# Shaping a Minibinder Against Tse2

How could one small protein grip a surface that mixed exposed hydrocarbon with long, charged side chains and stretches of open backbone? That was the problem posed by this site on the ADP-ribosyltransferase toxin domain-containing protein Tse2, from Gammaproteobacteria. All structures and binding changes here were predicted by computation, not observed.

The target sequence was: MFPKEFFIVPEELFRLGNSTSPKLSNVRQRDVDTTEINGIRVIIANGKGISVFDKEGINESPMTGWVWRFPPNTKPPVGLKMVQDKPHHYCISPMQNMPIDKFKGLLEEMALKATRVFKKEGKVV

The starting binder, 73 residues long, was: MSALERYIRIVLDYVFEYYDEDEFDENAIVRAVLSSARGAGLHYSFREVRRALRRFLRRNPRYYRRRRLRRRQ

Modelled complex:
């Protein structure tokens, strides 16, 4: 039953990026919900976040690009969790409300735990 | 809707849903469309797809670039 919450990477997970990075810290307005506290934009911890996929999920992608892999049992930096909101898809999400720059910093730390594994061509139909 | 436009929409919806649009430039989108169409046995030229993509985007402005979150307003 979804969503499912994990405090460890529960299976190998993948993300398309470029040749040097899984591009986790480019947070879009639609990736998260925010509020403003004392002039600072704060991300609401509600399970939204940055997308990663299991093997089936990444294989369904139409995009070409470098595939980055998080091994099973990777521990996210303190402050991040994994939320599975549907089959084959997870969000790397904040554990608690936090300023956007803190979230970006934790995502940069998370990115260091991935390795580049291959260059994917688009989905074959 | 044409088959080419269908593949353009599939690719754009995927990027729109999951990734920062700045990560995938126009050429990357065109290549993804070419690859997806080729997998279905459809063969377009790069220029053909690029032209169709530009036309599609003019007709569907909801695919405009999403702004990244800022620290402050």
């Amino acid at each position: 039953m979804f969503p499912k919450e994990f405090f460890i990477v529960p299976e190998e997970l993948f993300r398309l990026g470029n040749s040097t990075s899984p591009k986790l810290s480019n947070v879009r307005q639609r990736d998260v919900d925010t509020t403003e506290i004392n002039g600072i934009r704060v991300i609401i911890a509600n399970g939204k976040g940055i997308s990663v996929f299991d093997k089936e999920g990444i294989n369904e992608s139409p995009m070409t690009g470098w595939v980055w892999r998080f091994p099973p049992n990777t521990k996210p930096p303190v402050g991040l969790k994994m939320v599975q909101d549907k089959p084959h898809h997870y969000c790397i999400s904040p554990m608690q409300n936090m300023p956007i720059d803190k979230f970006k910093g934790l995502l940069e730390e998370m990115a260091l735990k991935a390795t580049r594994v291959f260059k994917k061509e688009g989905k074959v139909v | 809707m044409s088959a080419l436009e269908r593949y353009i929409r599939i690719v754009l919806d995927y990027v729109f849903e999951y990734y920062d649009e700045d990560e995938f430039d126009e050429n990357a989108i065109v290549r993804a469309v070419l690859s997806s169409a080729r997998g279905a046995g459809l063969h377009y030229s790069f220029r053909e797809v690029r032209r169709a993509l530009r036309r599609f985007l003019r007709r569907n402005p909801r695919y405009y670039r999403r702004r990244r979150l800022r620290r402050r307003q």

Two binder helices, the loop between them and a tail met the target. Each variant was built on the current lead, initially this starting design, and compared with it.

## 1. Ser36 to Gly and Arg66 to Glu

Binder Ser36 grazed target Pro62, while binder Arg66 lay against the like-charged target Arg30. If tested, the variant was expected to come out about level with the current lead. Glu66 found no steady partner, and binder Glu17 lost its salt bridge to Arg30. Any relief from repulsion may have been offset, and neither replacement was kept.

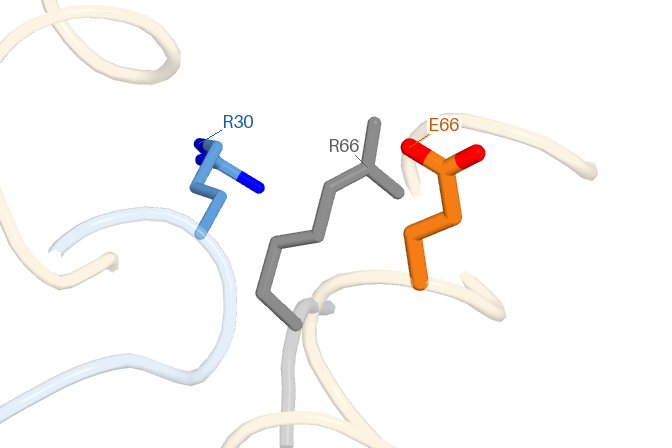
Arg66 to Glu near target Arg30, with the old side chain gray, the new one orange and target residues blue. Only one of the repeated predictions is pictured each time, with dashes for its possible hydrogen bonds; the description keeps to bonds found in a majority of the models.

## 2. Ile29 to Met

Binder Ile29, in the second helix, only brushed target Met63. Carrying methionine, the modelled complex appeared less stable than the current lead, and its arrangement was uncertain. So faint a contact did not explain the loss.

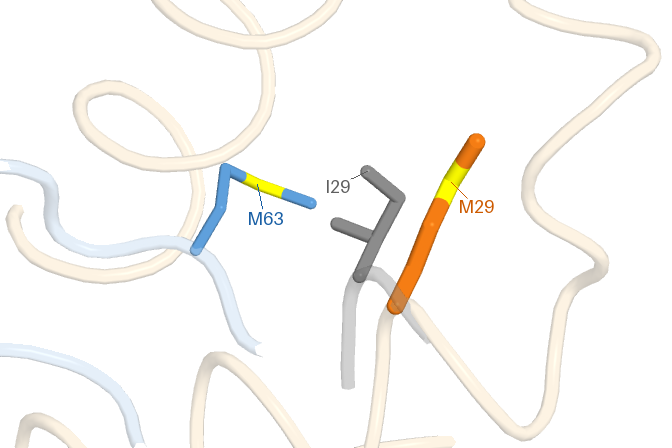
Ile29 to Met beside target Met63.

## 3. Phe24 to Lys and Arg68 to Gln

Binder Phe24 rested on target Met63, and binder Arg68 on target Asn26. The variant was predicted to lose affinity, with no dependable placement on the target. Either replacement could have been responsible.

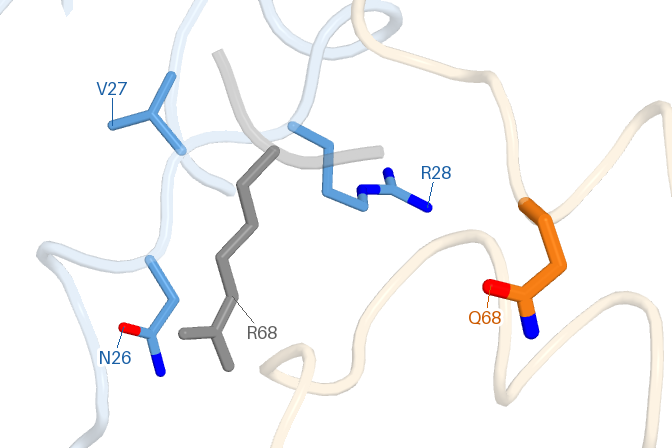
Arg68 to Gln, overlaid on the earlier pose, with target Asn26, Val27 and Arg28.

## 4. Val15 to Ala

Binder Val15, in the first helix, packed against target Met63. In the alanine variant, the computed interaction was weakened and the binding geometry became doubtful. Alanine was perhaps too short to cover the methionine's greasy side chain.

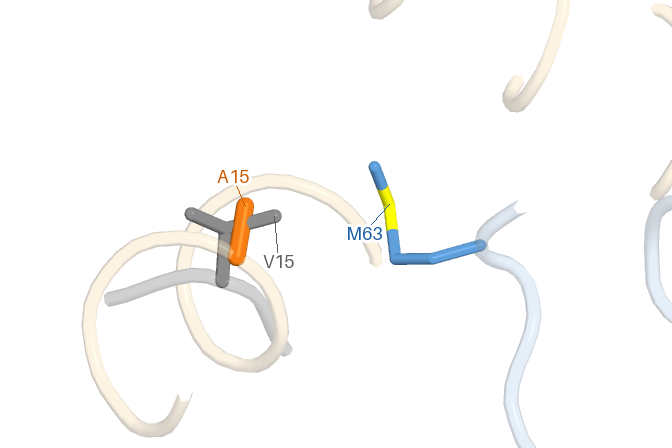
Val15 to Ala beside target Met63.

## 5. Ala32 to Ser

Binder Ala32 also touched target Met63, from the second helix. In a test, the serine variant was expected to finish roughly even with the current lead. Ser32 kept that contact and hydrogen-bonded to the backbone of target Thr64. The cost of stripping water from a hydroxyl may have cancelled the new bond, and the lead stood.

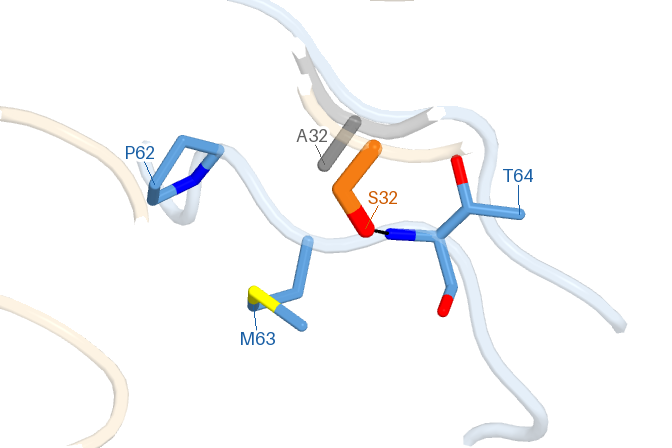
Ala32 to Ser with target Pro62, Met63 and Thr64.

## 6. Tyr18 to Glu and Phe24 to Val

Binder Tyr18 lay against target Ser51, Phe53 and His89 and hydrogen-bonded to Lys86, while binder Phe24 covered target Met63. With both replacements, the predicted complex looked less stable and could not be placed reliably. Glutamate seemed a poor substitute for a ring among other rings, although valine might have shared the blame.

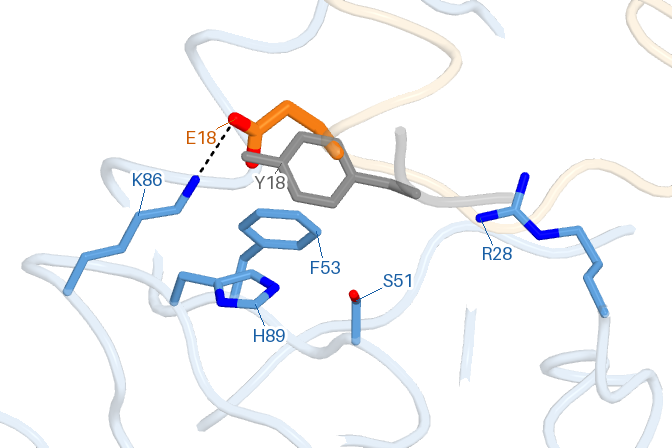
Tyr18 to Glu with target Arg28, Ser51, Phe53, Lys86 and His89.

## 7. Glu17 to Asp and Arg70 to Gln

Binder Glu17 made a salt bridge with target Arg30 and a backbone hydrogen bond to Arg28. Binder Arg70 skimmed target Arg41 and Ile100. This variant was expected to lose affinity, and its pose was unresolved. Aspartate's shorter reach was one possible cause, inseparable from the change in the tail.

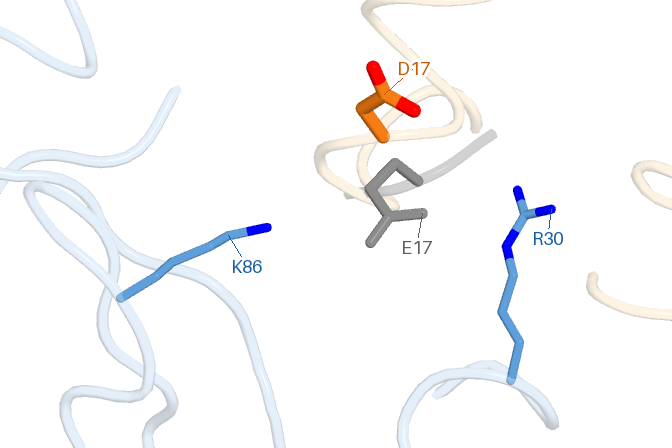
Glu17 to Asp with target Arg30 and Lys86.

## 8. Gly39 to Pro and Arg72 to Gln

Binder Gly39 hardly reached target Val125, and binder Arg72 hardly reached target Gly39 and Ile40. In this variant, the modelled interaction was essentially preserved. Pro39 settled against Val125, while Gln72 had no lasting contact. These fringe positions seemed to contribute little, and neither replacement went forward.

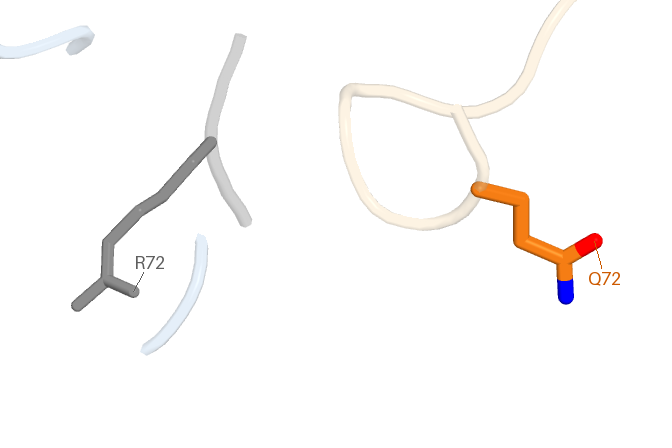
Arg72 to Gln, with the old binder overlaid on the new pose and no target residue near enough to draw.

## 9. Ala32 to Gln

Binder Ala32 sat directly against target Met63. If tested, the glutamine variant was predicted to fall behind the current lead, and no trustworthy pose emerged. Since alanine and serine both fitted, the likely trouble was too little room for a longer side chain.

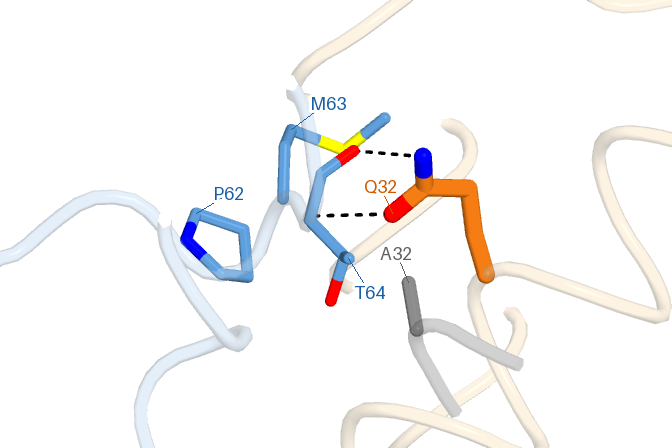
Ala32 to Gln with target Pro62, Met63 and Thr64.

## 10. Gly39 to Phe and Arg67 to Val

Binder Gly39 lay at the edge of target Val125, while binder Arg67 leaned on target Gln29 and paired with its backbone. Carrying these replacements, the computed complex appeared less stable, its geometry unclear. A bulky ring might have crowded the edge, or valine might have disturbed the tail.

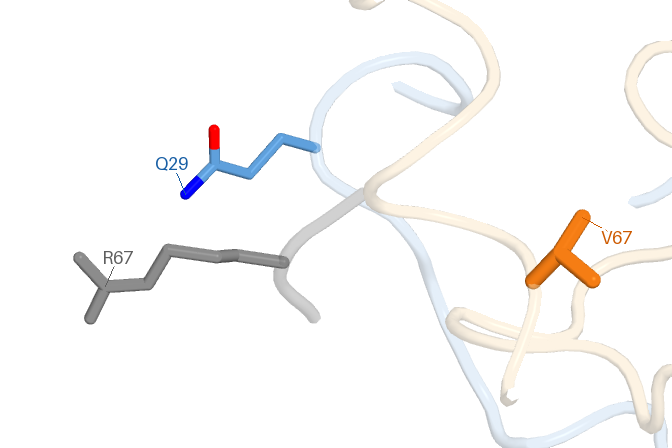
Arg67 to Val, overlaid on the earlier pose, beside target Gln29.

## 11. Tyr19 to Phe and Phe24 to Leu

Binder Tyr19 packed on target Arg15 and Leu16 and hydrogen-bonded to the Leu16 backbone. Binder Phe24 touched target Met63. The variant was predicted to lose affinity and lacked a convincing placement. Phenylalanine had no hydroxyl for that bond, a plausible cause, though leucine's part remained unknown.

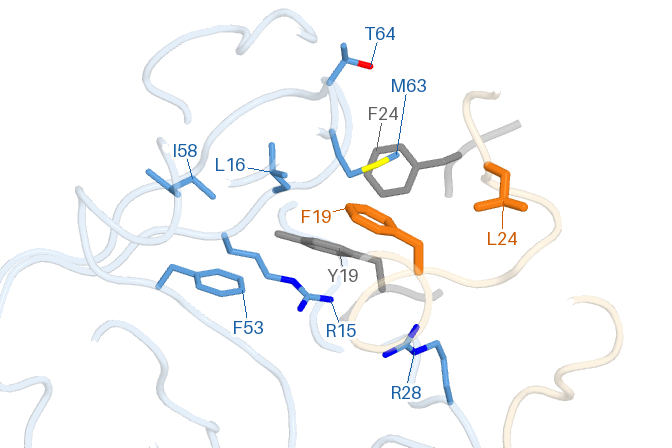
Tyr19 to Phe and Phe24 to Leu with target Arg15, Leu16, Arg28, Phe53, Ile58, Met63 and Thr64.

## 12. Arg71 to Lys

Binder Arg71, in the tail, formed a salt bridge with target Asp101. In the lysine variant, the predicted interaction was largely preserved. Lys71 still touched Asp101 but lost the bridge, suggesting that this ion pair was worth little. Arginine stayed.

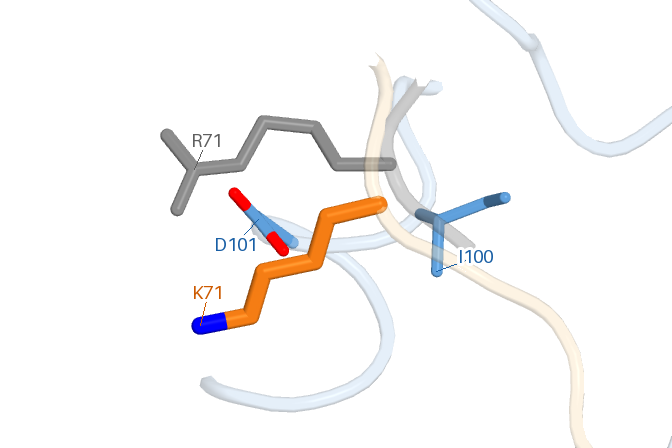
Arg71 to Lys with target Ile100 and Asp101.

## 13. Tyr14 to Trp and Glu23 to Asp

Binder Tyr14 lay across target Ser61, Pro62 and Met63, hydrogen-bonding to Ser61, and binder Glu23 touched target Lys23. Put to a test, the variant was expected to come out ahead of the current lead.

Trp14 gave up the hydrogen bond but also reached target Leu16 and Phe53. Asp23 gained a salt bridge to target Lys23 and a hydrogen bond to Asn26, while binder Glu17 lost its bridge to Arg30. Broader nonpolar burial, better polar pairing or both could have explained the gain. Both replacements entered the new lead.

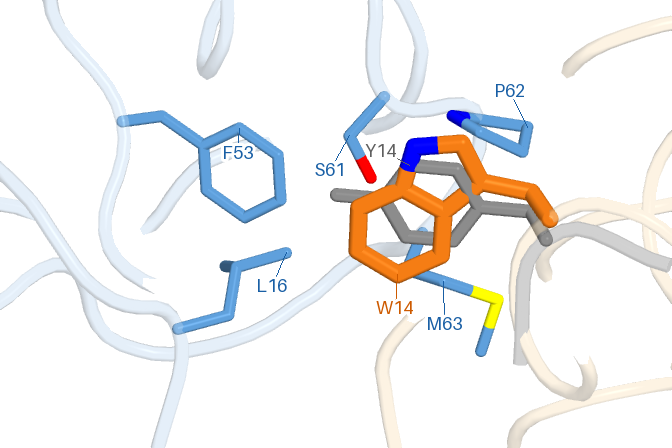
Tyr14 to Trp with target Leu16, Phe53, Ser61, Pro62 and Met63.

## 14. Phe24 to Gln and Ser35 to Lys

Binder Phe24 packed on target Met63, while binder Ser35 brushed target Glu121 and Gly122. With this pair, the modelled complex appeared about as stable as the current lead. Gln24 made no steady contact, but Lys35 formed a salt bridge with Glu121, bonded to the Gly122 backbone and touched Val124. Gains may have balanced losses, so the phenylalanine did not seem indispensable. Neither replacement was adopted.

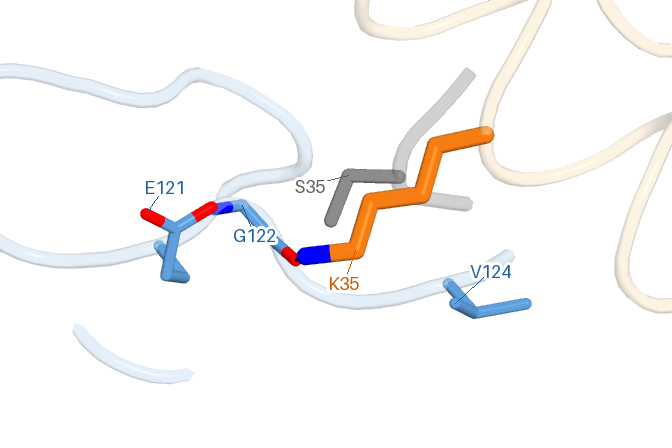
Ser35 to Lys with target Glu121, Gly122 and Val124.

## 15. Tyr19 to Ile

Binder Tyr19 rested on target Arg15 and Leu16, bonding to the latter's backbone. The isoleucine variant was predicted to lose affinity, with its position on the target in doubt. This time the replacement came alone. Both isoleucine and the earlier phenylalanine lacked the hydroxyl, which suggested a need for tyrosine's combination of reach and hydrogen bonding.

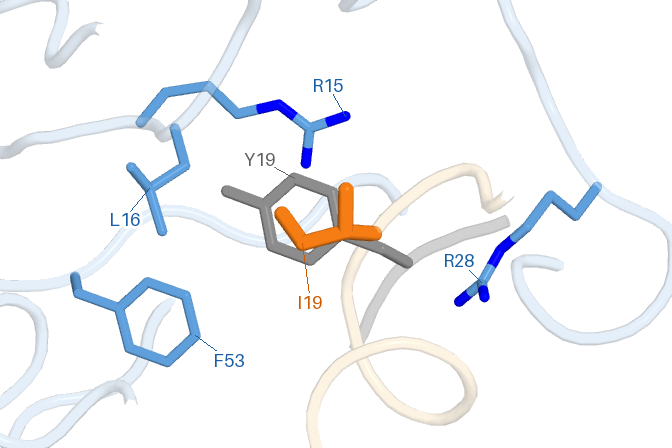
Tyr19 to Ile with target Arg15, Leu16, Arg28 and Phe53.

## 16. Phe16 to Leu and Ala32 to Ser

Binder Phe16 leaned on target Arg30 and bonded through its backbone to Arg28, while binder Ala32 touched target Met63. In this variant, the computed interaction was strengthened, and both replacements joined the lead.

Binder Leu16 gave up the packing but made backbone hydrogen bonds to both arginines. Ser32 again bonded to the target Thr64 backbone, and binder Ser35 engaged target Glu121 and Gly122. Serine alone had been neutral on the earlier lead, so the benefit may have come from leucine or from the combination.

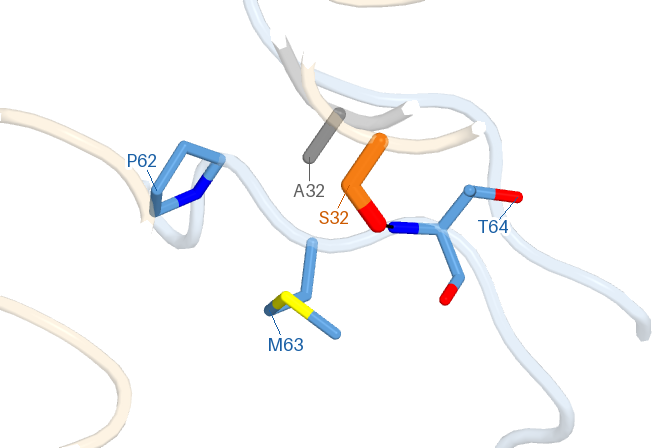
Ala32 to Ser with target Pro62, Met63 and Thr64.

## 17. Val11 to Trp and Ala40 to Tyr

Binder Val11 packed against target Pro62, and binder Ala40 grazed target Val124. If tested, the variant was expected to land far behind the current lead, and no credible pose was found. Large rings replaced small side chains on both helices, and either could have obstructed the fit.

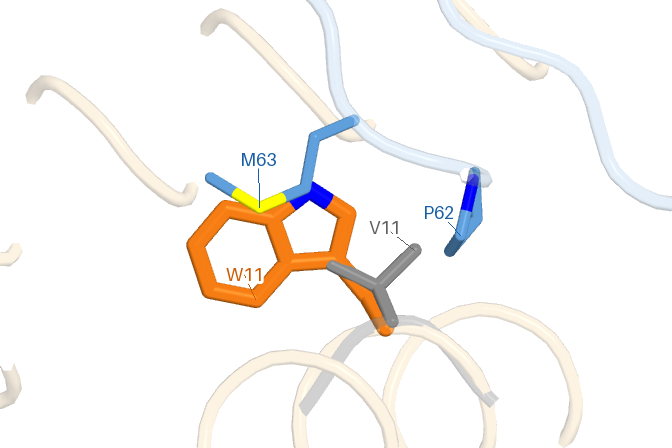
Val11 to Trp with target Pro62 and Met63.

## 18. Val11 to Ala

Binder Val11 offered its branched side chain to target Pro62. Carrying alanine, the predicted complex looked about as stable as the current lead. Ala11 only skimmed target Pro62 and Met63, so close packing here seemed optional. Valine remained.

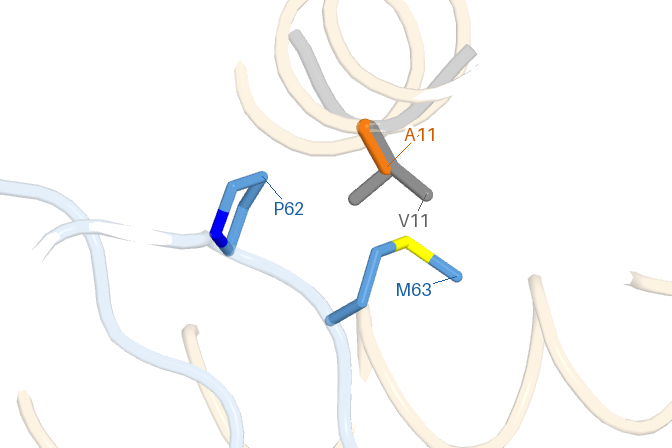
Val11 to Ala with target Pro62 and Met63.

## 19. Asp20 to Ala

Binder Asp20, in the connecting loop, lay against target Arg28. The alanine variant was predicted to gain a great deal of affinity, and it became the lead.

Ala20 still touched Arg28. Binder Phe24 newly reached target Leu16 and Gly17, and binder Ser36 met target Lys123, although binder Glu17 and Tyr18 lost contacts with target Lys86. Aspartate had formed no salt bridge with the arginine, so removing it may have spared the cost of desolvating an unpaired charge and let the loop settle.

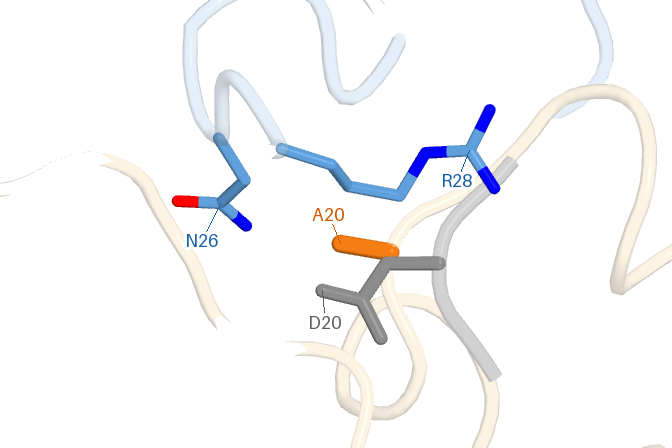
Asp20 to Ala with target Asn26 and Arg28.

## What the target asked of a binder

That variant was the best overall, predicted to bind far better than the start through a confidently modelled interface. It carried Tyr14 to Trp, Phe16 to Leu, Asp20 to Ala, Glu23 to Asp and Ala32 to Ser.

Its sequence was: MSALERYIRIVLDWVLEYYAEDDFDENAIVRSVLSSARGAGLHYSFREVRRALRRFLRRNPRYYRRRRLRRRQ

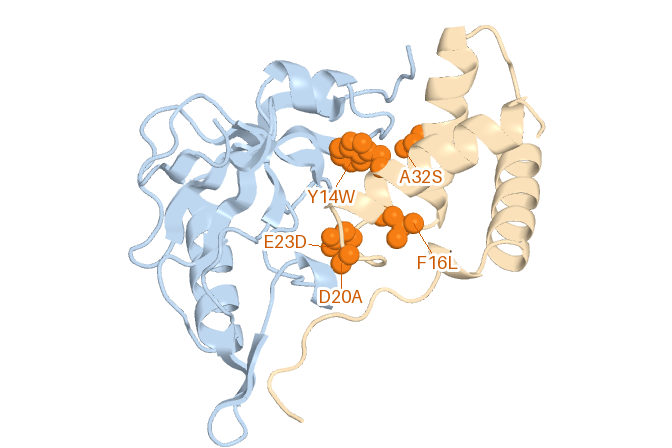
The final complex, with the target pale blue, the binder pale orange and the changed side chains as orange spheres.

The predictions favored nonpolar cover over target Leu16, Phe53, Pro62 and Met63. The binder supplied it with a broad ring at 14, valine at 15, isoleucine at 29 and Tyr18, with a small residue at 32. Binder Tyr19 added a hydroxyl for the target Leu16 backbone.

Around this centre, the favored design had a small, neutral side chain at binder position 20 and a short acid at 23, facing target Lys23 and Asn26. Backbone hydrogen bonds joined binder positions 16, 17 and 19 to target Arg28, and tail positions 67 and 69 to target Gln29 and Val27.

The predictions argued against shrinking binder Val15, replacing Tyr19 with a purely nonpolar residue, putting methionine at 29 or glutamine at 32, and adding large rings at 11 and 40 together. They gave little reason to pursue charge pairs at the rim at the expense of a close fit in the centre.